User: One residue gives this site its character: an aspartate in a loop, right after two glycines and just before an alanine and a proline. The loop belongs to a tRNA-binding domain-containing protein from Ostreococcus sp. 'lucimarinus', and the binder is a 69-residue minibinder. What should I know before we change anything?
Target: MSDDDDDDGAPLCCGEILARVAIDGHDALRLLTIDCGGDAPLKIATNAPNVDVGKKIVVARAGATLRDGTRVTARRVGGVVSEGVVCDSTMVGWSGGGAGTAALLPRDHAVGARAPKTRPRLDGKTTDEGARDAAARETQKAREREEKKAALAAKRAARDAKKAAKKDGES
Starting binder: SEALRELKERNREWFREVFGMPPSEVPPENVQKIRRFFYRRVRREAARRGVPVSDAEIRAFVDREFARQ

Computed backbone of the complex, before any changes:
């Protein structure tokens, strides 16, 4: 037995949504086809509103144990077999995410890899990239302030020139 | 080769069983992701079975399967 054995079920993992279809008779449910890194995709029914093709989510596969002690098994949901659970942030143990919405992963998180212990940045940027973009945005704001200042000065100069020209044109 | 023909046929059959439709019938909004998934699977199966095939030929096979009539 090792410390890895503290997971007596499958770990929560990254799944990529390949397809999302309606389930007849269940307006809030969607059946997802999800690549979790195995030989075949999983079919998972969910009412999470923020799922769409191309998004990466945290999946609890059959054999996982949720934080409330529930063992995930394949079962029928809305008349279809669901092979897992789409986790929300509270199920993963993240702060800052919403209950009842899918816990999202960034585009570069490897399919089938364990869910990270903390909620990741979703825009695919590293912390350094985010800092550079923030600096670039501050530079752009400074440029816009200077352009606005120059535009106001130009408007004032045009107003003064028009006033002066009107004065000269009076005989 | 016969190994390559068998690889292609096995993967066509697998696709129909897993997705319930041929690749050509996949809704357009889903094609990019499912094509990529299928390509990776075919490549993995070729390696597992020792079938000598290039990435370019695998891509050509997959693209043909997703082509619409």
């Amino acid at each position: 037995m090792s410390d890895d054995d503290d997971d007596d079920g499958a770990p929560l993992c990254c799944g990529e949504i390949l397809a999302r279809v309606a389930i007849d008779g269940h307006d809030a449910l969607r059946l997802l086809t999800i690549d979790c890194g195995g030989d075949a995709p999983l079919k998972i029914a969910t009412n999470a509103p923020n799922v769409d093709v191309g998004k990466k989510i945290v999946v609890a596969r059959a054999g996982a144990t949720l934080r409330d002690g529930t063992r995930v098994t394949a079962r029928r949901v809305g008349g279809v077999v669901s092979e897992g659970v789409v986790c929300d942030s509270t199920m993963v143990g993240w702060s800052g995410g919403g209950a009842g919405t899918a816990a999202l992963l960034p585009r570069d998180h490897a399919v089938g890899a364990r869910a990270p212990k903390t909620r990741p940045r979703l825009d695919g940027k590293t912390t350094d990239e985010g800092a550079r973009d923030a600096a670039a945005r501050e530079t752009q704001k400074a440029r816009e302030r200077e352009e606005k200042k120059a535009a106001l000065a130009a408007k004032r100069a045009a107003r003064d020139a028009k006033k002066a020209a009107k004065k000269d044109g009076e005989s | 080769s016969e190994a390559l023909r068998e690889l292609k046929e096995r993967n066509r059959e697998w696709f129909r069983e897993v997705f319930g439709m041929p690749p050509s019938e996949v809704p357009p909004e889903n094609v990019q992701k499912i094509r990529r998934f299928f390509y990776r699977r075919v490549r993995r199966e070729a390696a597992r079975r020792g079938v000598p095939v290039s990435d370019a030929e695998i891509r050509a096979f997959v693209d043909r399967e997703f082509a619409r009539q």

Expert: Number each chain from its first residue, and the aspartate is the target's Asp39. Around it lie the loop residues Gly37, Gly38, Ala40 and Pro41, with Val53 in another loop. Strands supply Glu16, Ile17, Leu18, Ala19, Thr33, Asp35, Lys43 and Gly54. So the site mixes acidic side chains with apolar ones. Nothing here is measured: the structures are modelled, and each sequence change is judged by how a structure prediction model scores the interface. The starting design has no pose the model is sure of, so its contacts can't be listed yet.

User: Start with the binder's second helix, at Phe37. What does p.Phe37Leu do?

Expert: It is inferior by the score, so Phe37 stays. With no reliable pose before or after, no contact can be blamed. Leucine is still apolar but is smaller and lacks the aromatic ring, and that may be the cost.

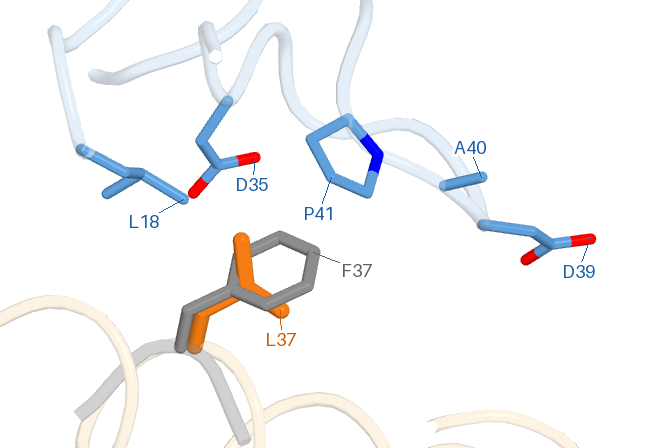
Close-up of p.Phe37Leu near the target's Leu18, Asp35, Asp39, Ala40 and Pro41, with the old side chain in gray, the new one in orange and the target's residues in blue. These views use one predicted model apiece and draw its polar contacts as dashes; the text goes by what most predictions agree on, which may be fewer bonds.

User: Nearby on the same helix is Ile34. How does p.Ile34Leu fare against the starting design?

Expert: Predicted affinity decreases, and isoleucine is kept. The two side chains have the same size and polarity and differ only in branching. Neither version has a trustworthy pose, so the reason stays open.

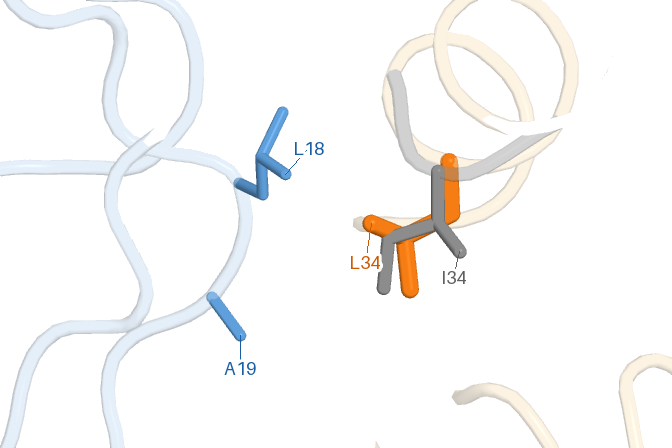
Close-up of p.Ile34Leu beside the target's Leu18 and Ala19.

User: Asn30 is one turn earlier on helix 2. What if its polar side chain is cut back with p.Asn30Ala?

Expert: The score hardly moves, and the starting design remains the reference. Alanine removes the amide group, yet without a dependable pose on either side we can't tell whether that group was doing anything at the interface.

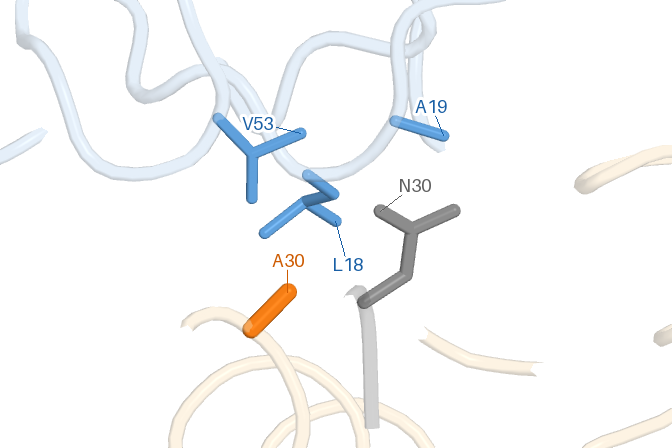
Close-up of p.Asn30Ala near the target's Leu18, Ala19 and Val53.

User: Now Lys33, also on helix 2. Does p.Lys33Ala change the picture?

Expert: This variant is expected to enhance affinity by a large margin, and it becomes the best design so far. It also has a pose the model trusts, in which Ala33 rests against the target's Leu18. Lysine's own contacts were never resolved, but a likely reason is that a charged side chain suits this apolar neighbor poorly, while a small apolar one fits.

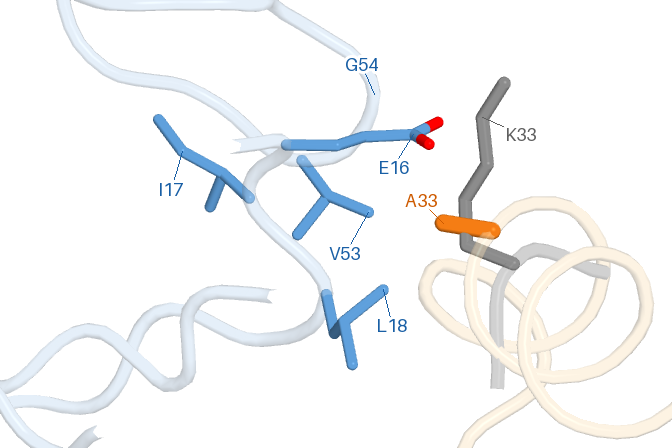
Close-up of p.Lys33Ala near the target's Glu16, Ile17, Leu18, Val53 and Gly54.

User: With Ala33 in place, consider Arg36 on helix 2. What happens with p.Arg36Leu?

Expert: It is expected to reduce affinity, so the arginine stays. In the best design so far, Arg36 forms a salt bridge with the target's Glu16. Leu36 carries no charge and settles on nothing in the target. Losing that ion pair probably explains the drop.

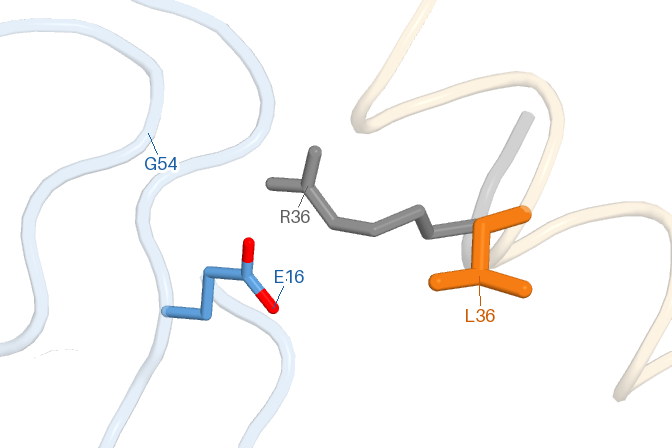
Close-up of p.Arg36Leu with the target's Glu16 and Gly54.

User: Would a larger side chain with a polar hydroxyl do better there, as in p.Arg36Tyr?

Expert: No, this one also scores below the best design so far. Tyr36 loses the salt bridge with Glu16 and finds no lasting contact in exchange. Leucine and tyrosine differ in size and polarity but share the lack of a positive charge, which is the simplest reading of both results.

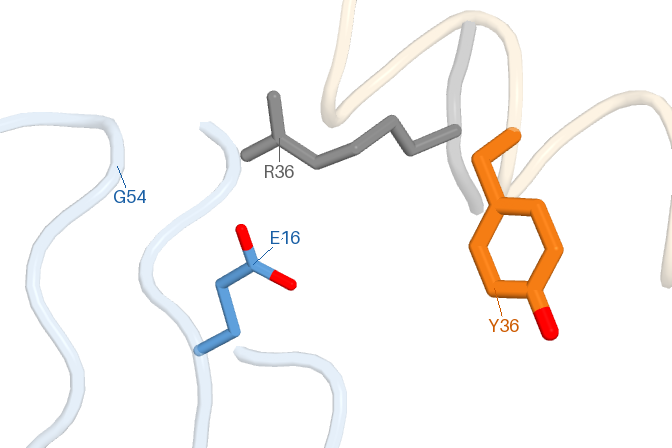
Close-up of p.Arg36Tyr with the target's Glu16 and Gly54.

User: Back to Asn30, now that there is a pose to work from. What about p.Asn30Val?

Expert: Predicted affinity falls sharply, and the variant is set aside. Asn30 had been lying against the target's Val53; with valine, the model no longer settles on a pose. An apolar residue facing a valine sounds reasonable, so the contacts don't account for this loss.

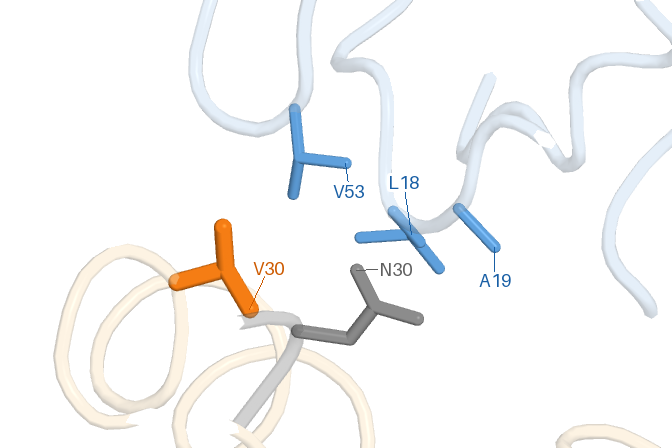
Close-up of p.Asn30Val near the target's Leu18, Ala19 and Val53.

User: And p.Ile34Leu again, this time alongside Ala33?

Expert: Inferior once more, so Ile34 remains. Here the pose is clear in both versions, and both side chains pack against the target's Leu18. The contact list is unchanged, so it can't say why leucine costs anything; a subtle difference in fit is possible but unproven.

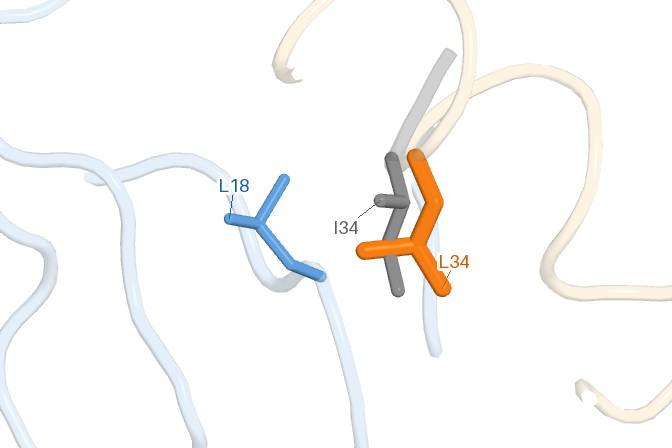
Close-up of p.Ile34Leu, set in the design with Ala33, beside the target's Leu18.

User: Could a long, flexible apolar side chain suit position 30? Take p.Asn30Met.

Expert: By the score it is a step down, and asparagine is retained. Met30 keeps the contact with Val53 and adds one with the target's Ala19, so more packing does not bring a better prediction. Elsewhere, the binder's Glu45 now lies close to the target's Asp39, and two negative charges near each other may be part of the cost.

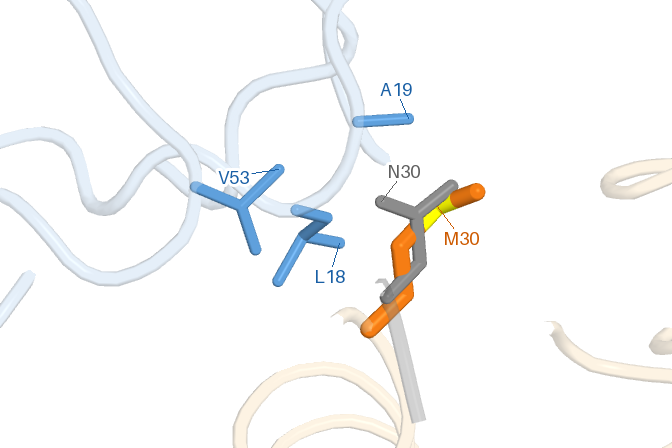
Close-up of p.Asn30Met near the target's Leu18, Ala19 and Val53.

User: Further along helix 2, Arg41 is near the aspartate we began with. What if its charge is reversed, with p.Arg41Glu?

Expert: Affinity is expected to drop, and Arg41 stays. The arginine makes only a light contact with the target's Asp39. Glu41 touches Asp39 and Gly38 just as lightly, but it brings a negative charge to a negative residue, and repulsion is the probable reason.

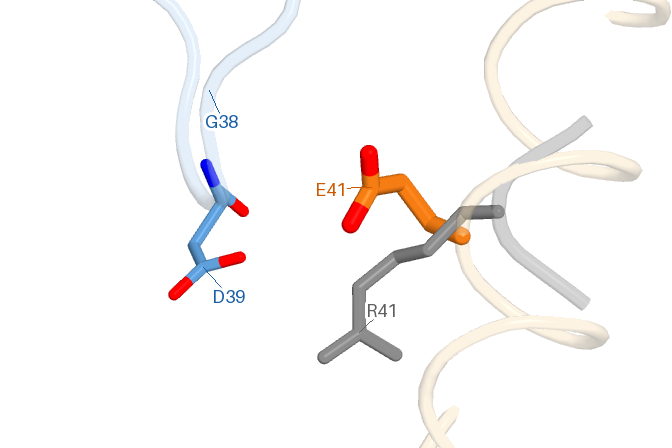
Close-up of p.Arg41Glu with the target's Gly38 and Asp39.

User: Return to Phe37, which now has a defined place. What does a charged residue do there, in p.Phe37Lys?

Expert: It does great harm to the prediction, and the phenylalanine is kept. Phe37 packs against the target's Leu18, Asp35 and Pro41, whereas the lysine variant has no pose the model trusts. Trading a large aromatic side chain for a charged one likely gives up the apolar contact with Leu18 and Pro41.

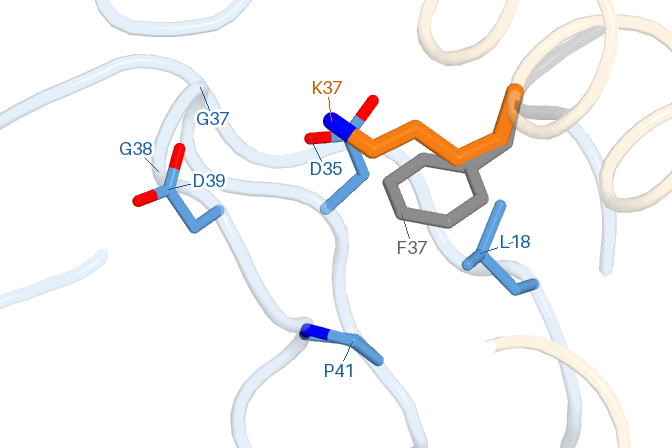
Close-up of p.Phe37Lys, laid onto the earlier design's pose, with the target's Leu18, Asp35, Gly37, Gly38, Asp39 and Pro41.

User: Arg44 is one turn beyond Arg40 on helix 2. How does p.Arg44Leu compare?

Expert: It comes out level with the best design so far, and so isn't carried forward. That is notable, because Arg44 forms a salt bridge with the target's Asp39 and Leu44 holds on to nothing. In the same variant, the binder's Arg40 gains a hydrogen bond to the backbone of the target's Gly38, which may offset the loss.

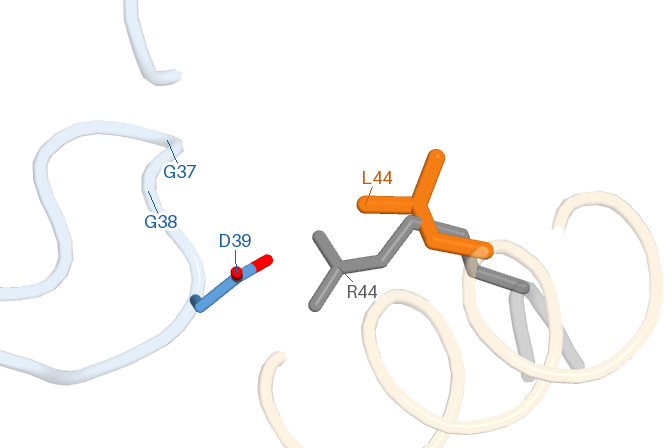
Close-up of p.Arg44Leu with the target's Gly37, Gly38 and Asp39.

User: Position 33 now holds alanine. What if it grows, with p.Ala33Leu?

Expert: Predicted affinity increases strongly, and this variant becomes the best design so far. Ala33 touched the target's Leu18; Leu33 packs against Glu16 instead. Other contacts shift too. Val18, on the binder's first helix, makes a backbone hydrogen bond to the target's Lys43, Phe37 reaches Asp39, and Arg40 packs against Gly37, while the binder's Phe19 and Ile34 let go of Leu18. The larger apolar side chain probably helps the helix settle, though the contacts can't show which shift matters most.

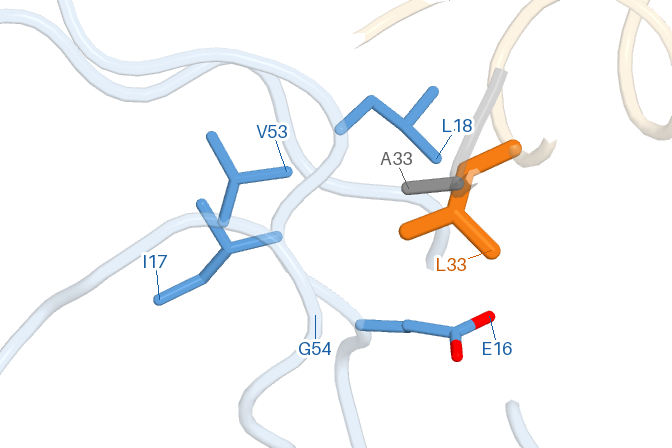
Close-up of p.Ala33Leu near the target's Glu16, Ile17, Leu18, Val53 and Gly54.

User: On that new background, what about Arg40 in helix 2, replaced as p.Arg40His?

Expert: The prediction worsens greatly, so Arg40 stays. It had three roles: a salt bridge with the target's Asp35, packing against Gly37, and a hydrogen bond to the backbone of Gly38. His40 keeps none of them. Arg41 gains a salt bridge with Asp39, but Phe37 loses its contact with that residue, and Arg41 and Arg44 lose their hydrogen bonds to the loop's backbone. Histidine is shorter and usually uncharged at neutral pH, so it is a likely poor stand-in.

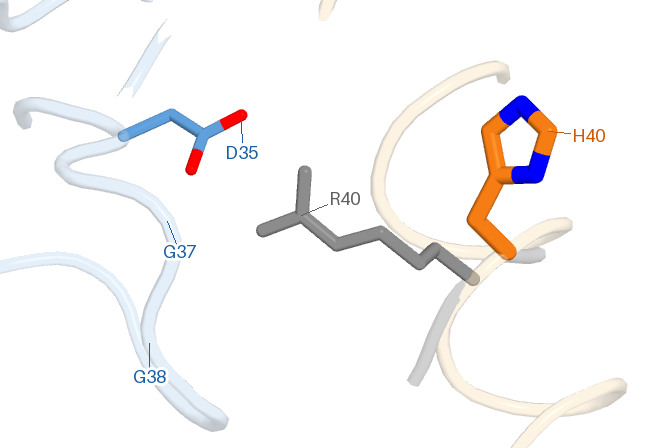
Close-up of p.Arg40His with the target's Asp35, Gly37 and Gly38.

User: Its neighbor Tyr39 could lose its hydroxyl. Does p.Tyr39Phe matter?

Expert: Barely, if at all: the score is about the same, and Tyr39 is left as it was. Neither side chain keeps a contact with the target, which fits a position that has little direct part in the interface.

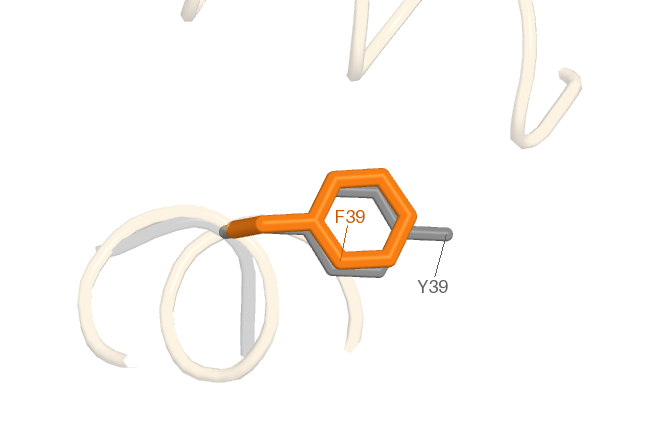
Close-up of p.Tyr39Phe, with no target residue close enough to be drawn.

User: Moving to helix 1, what does p.Trp14Lys do?

Expert: It is inferior by the score, and tryptophan stays. Trp14 packs against the target's Ala40 and Pro41, and Lys14 reaches neither. Phe37 also loses Asp39 and Ala40, and Arg40 loses Gly37. The binder's Phe19 and Leu33 pick up Leu18, but that doesn't make up the difference. Replacing a broad aromatic surface with a charge beside alanine and proline is the probable cause.

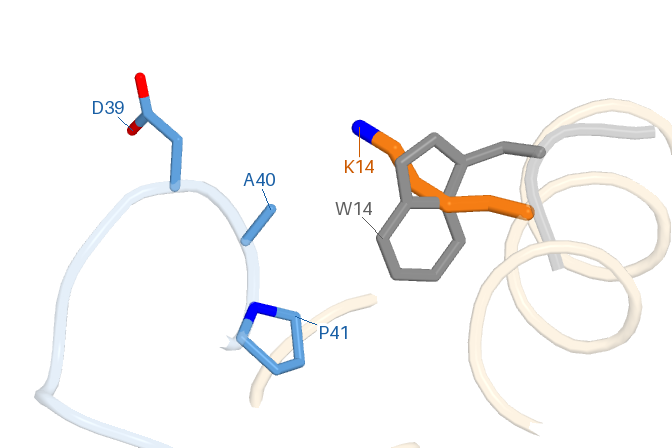
Close-up of p.Trp14Lys with the target's Asp39, Ala40 and Pro41.

User: And Arg48, toward the far end of helix 2, as p.Arg48His?

Expert: This variant is expected to reduce affinity, so the arginine is kept. Arg48 forms a salt bridge with the target's Asp39, and His48 makes no stable contact. New packing by Phe19 on Thr33, Asn30 on Val53 and Ile34 on Leu18 doesn't compensate. The lost ion pair is the likeliest reason.

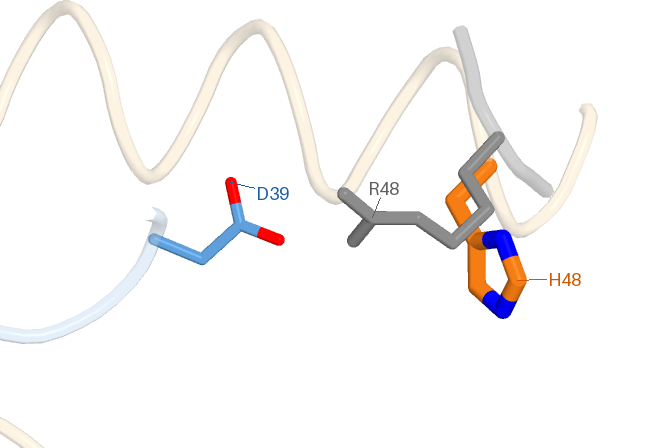
Close-up of p.Arg48His with the target's Asp39.

User: Which design stands at the end, and what does it teach about this target?

Expert: The best overall is the starting design with one net change, lysine to leucine at position 33, reached by way of alanine. It is far superior to the start by the score, with a confident modelled interface, though whether it binds is unknown.
Final binder: SEALRELKERNREWFREVFGMPPSEVPPENVQLIRRFFYRRVRREAARRGVPVSDAEIRAFVDREFARQ

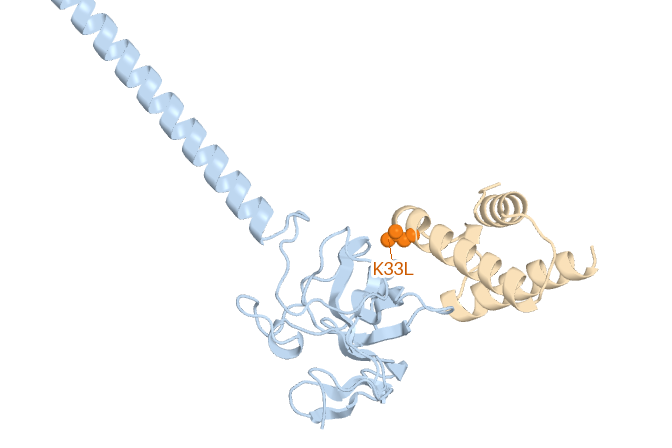
The whole final complex, with the target in pale blue, the binder in pale orange and the side chain that differs from the start, at position 33, as orange spheres.

User: So what does this target want from a binder?

Expert: The predictions favor an arginine-rich helix with a few apolar anchors. Arginine suits positions 36, 40 and 48, where it pairs with the target's Glu16, Asp35 and Asp39, and every replacement tried there scores worse. Arg41 and Arg44 also hold the glycine-aspartate loop, but less strictly: glutamate at 41 is unfavorable, while leucine at 44 is tolerated, at least with Ala33 present.

Aromatic side chains suit positions 14 and 37, against Ala40 and Pro41, with Phe37 also reaching Leu18. Lysine is disfavored at both, and leucine at 37. Position 33 wants an apolar residue, with leucine ahead of alanine and both far ahead of the original lysine. Isoleucine is preferred to leucine at 34, for reasons the contacts don't reveal.

Asn30 is best left alone. In the final model it hydrogen-bonds to the backbone of Leu18, and valine and methionine both score worse, although alanine made little difference before the pose was clear. Tyr39 seems free to change, at least to phenylalanine. Above all, the predictions advise against negative charge facing Asp39 and against lysine where the binder meets the apolar patches.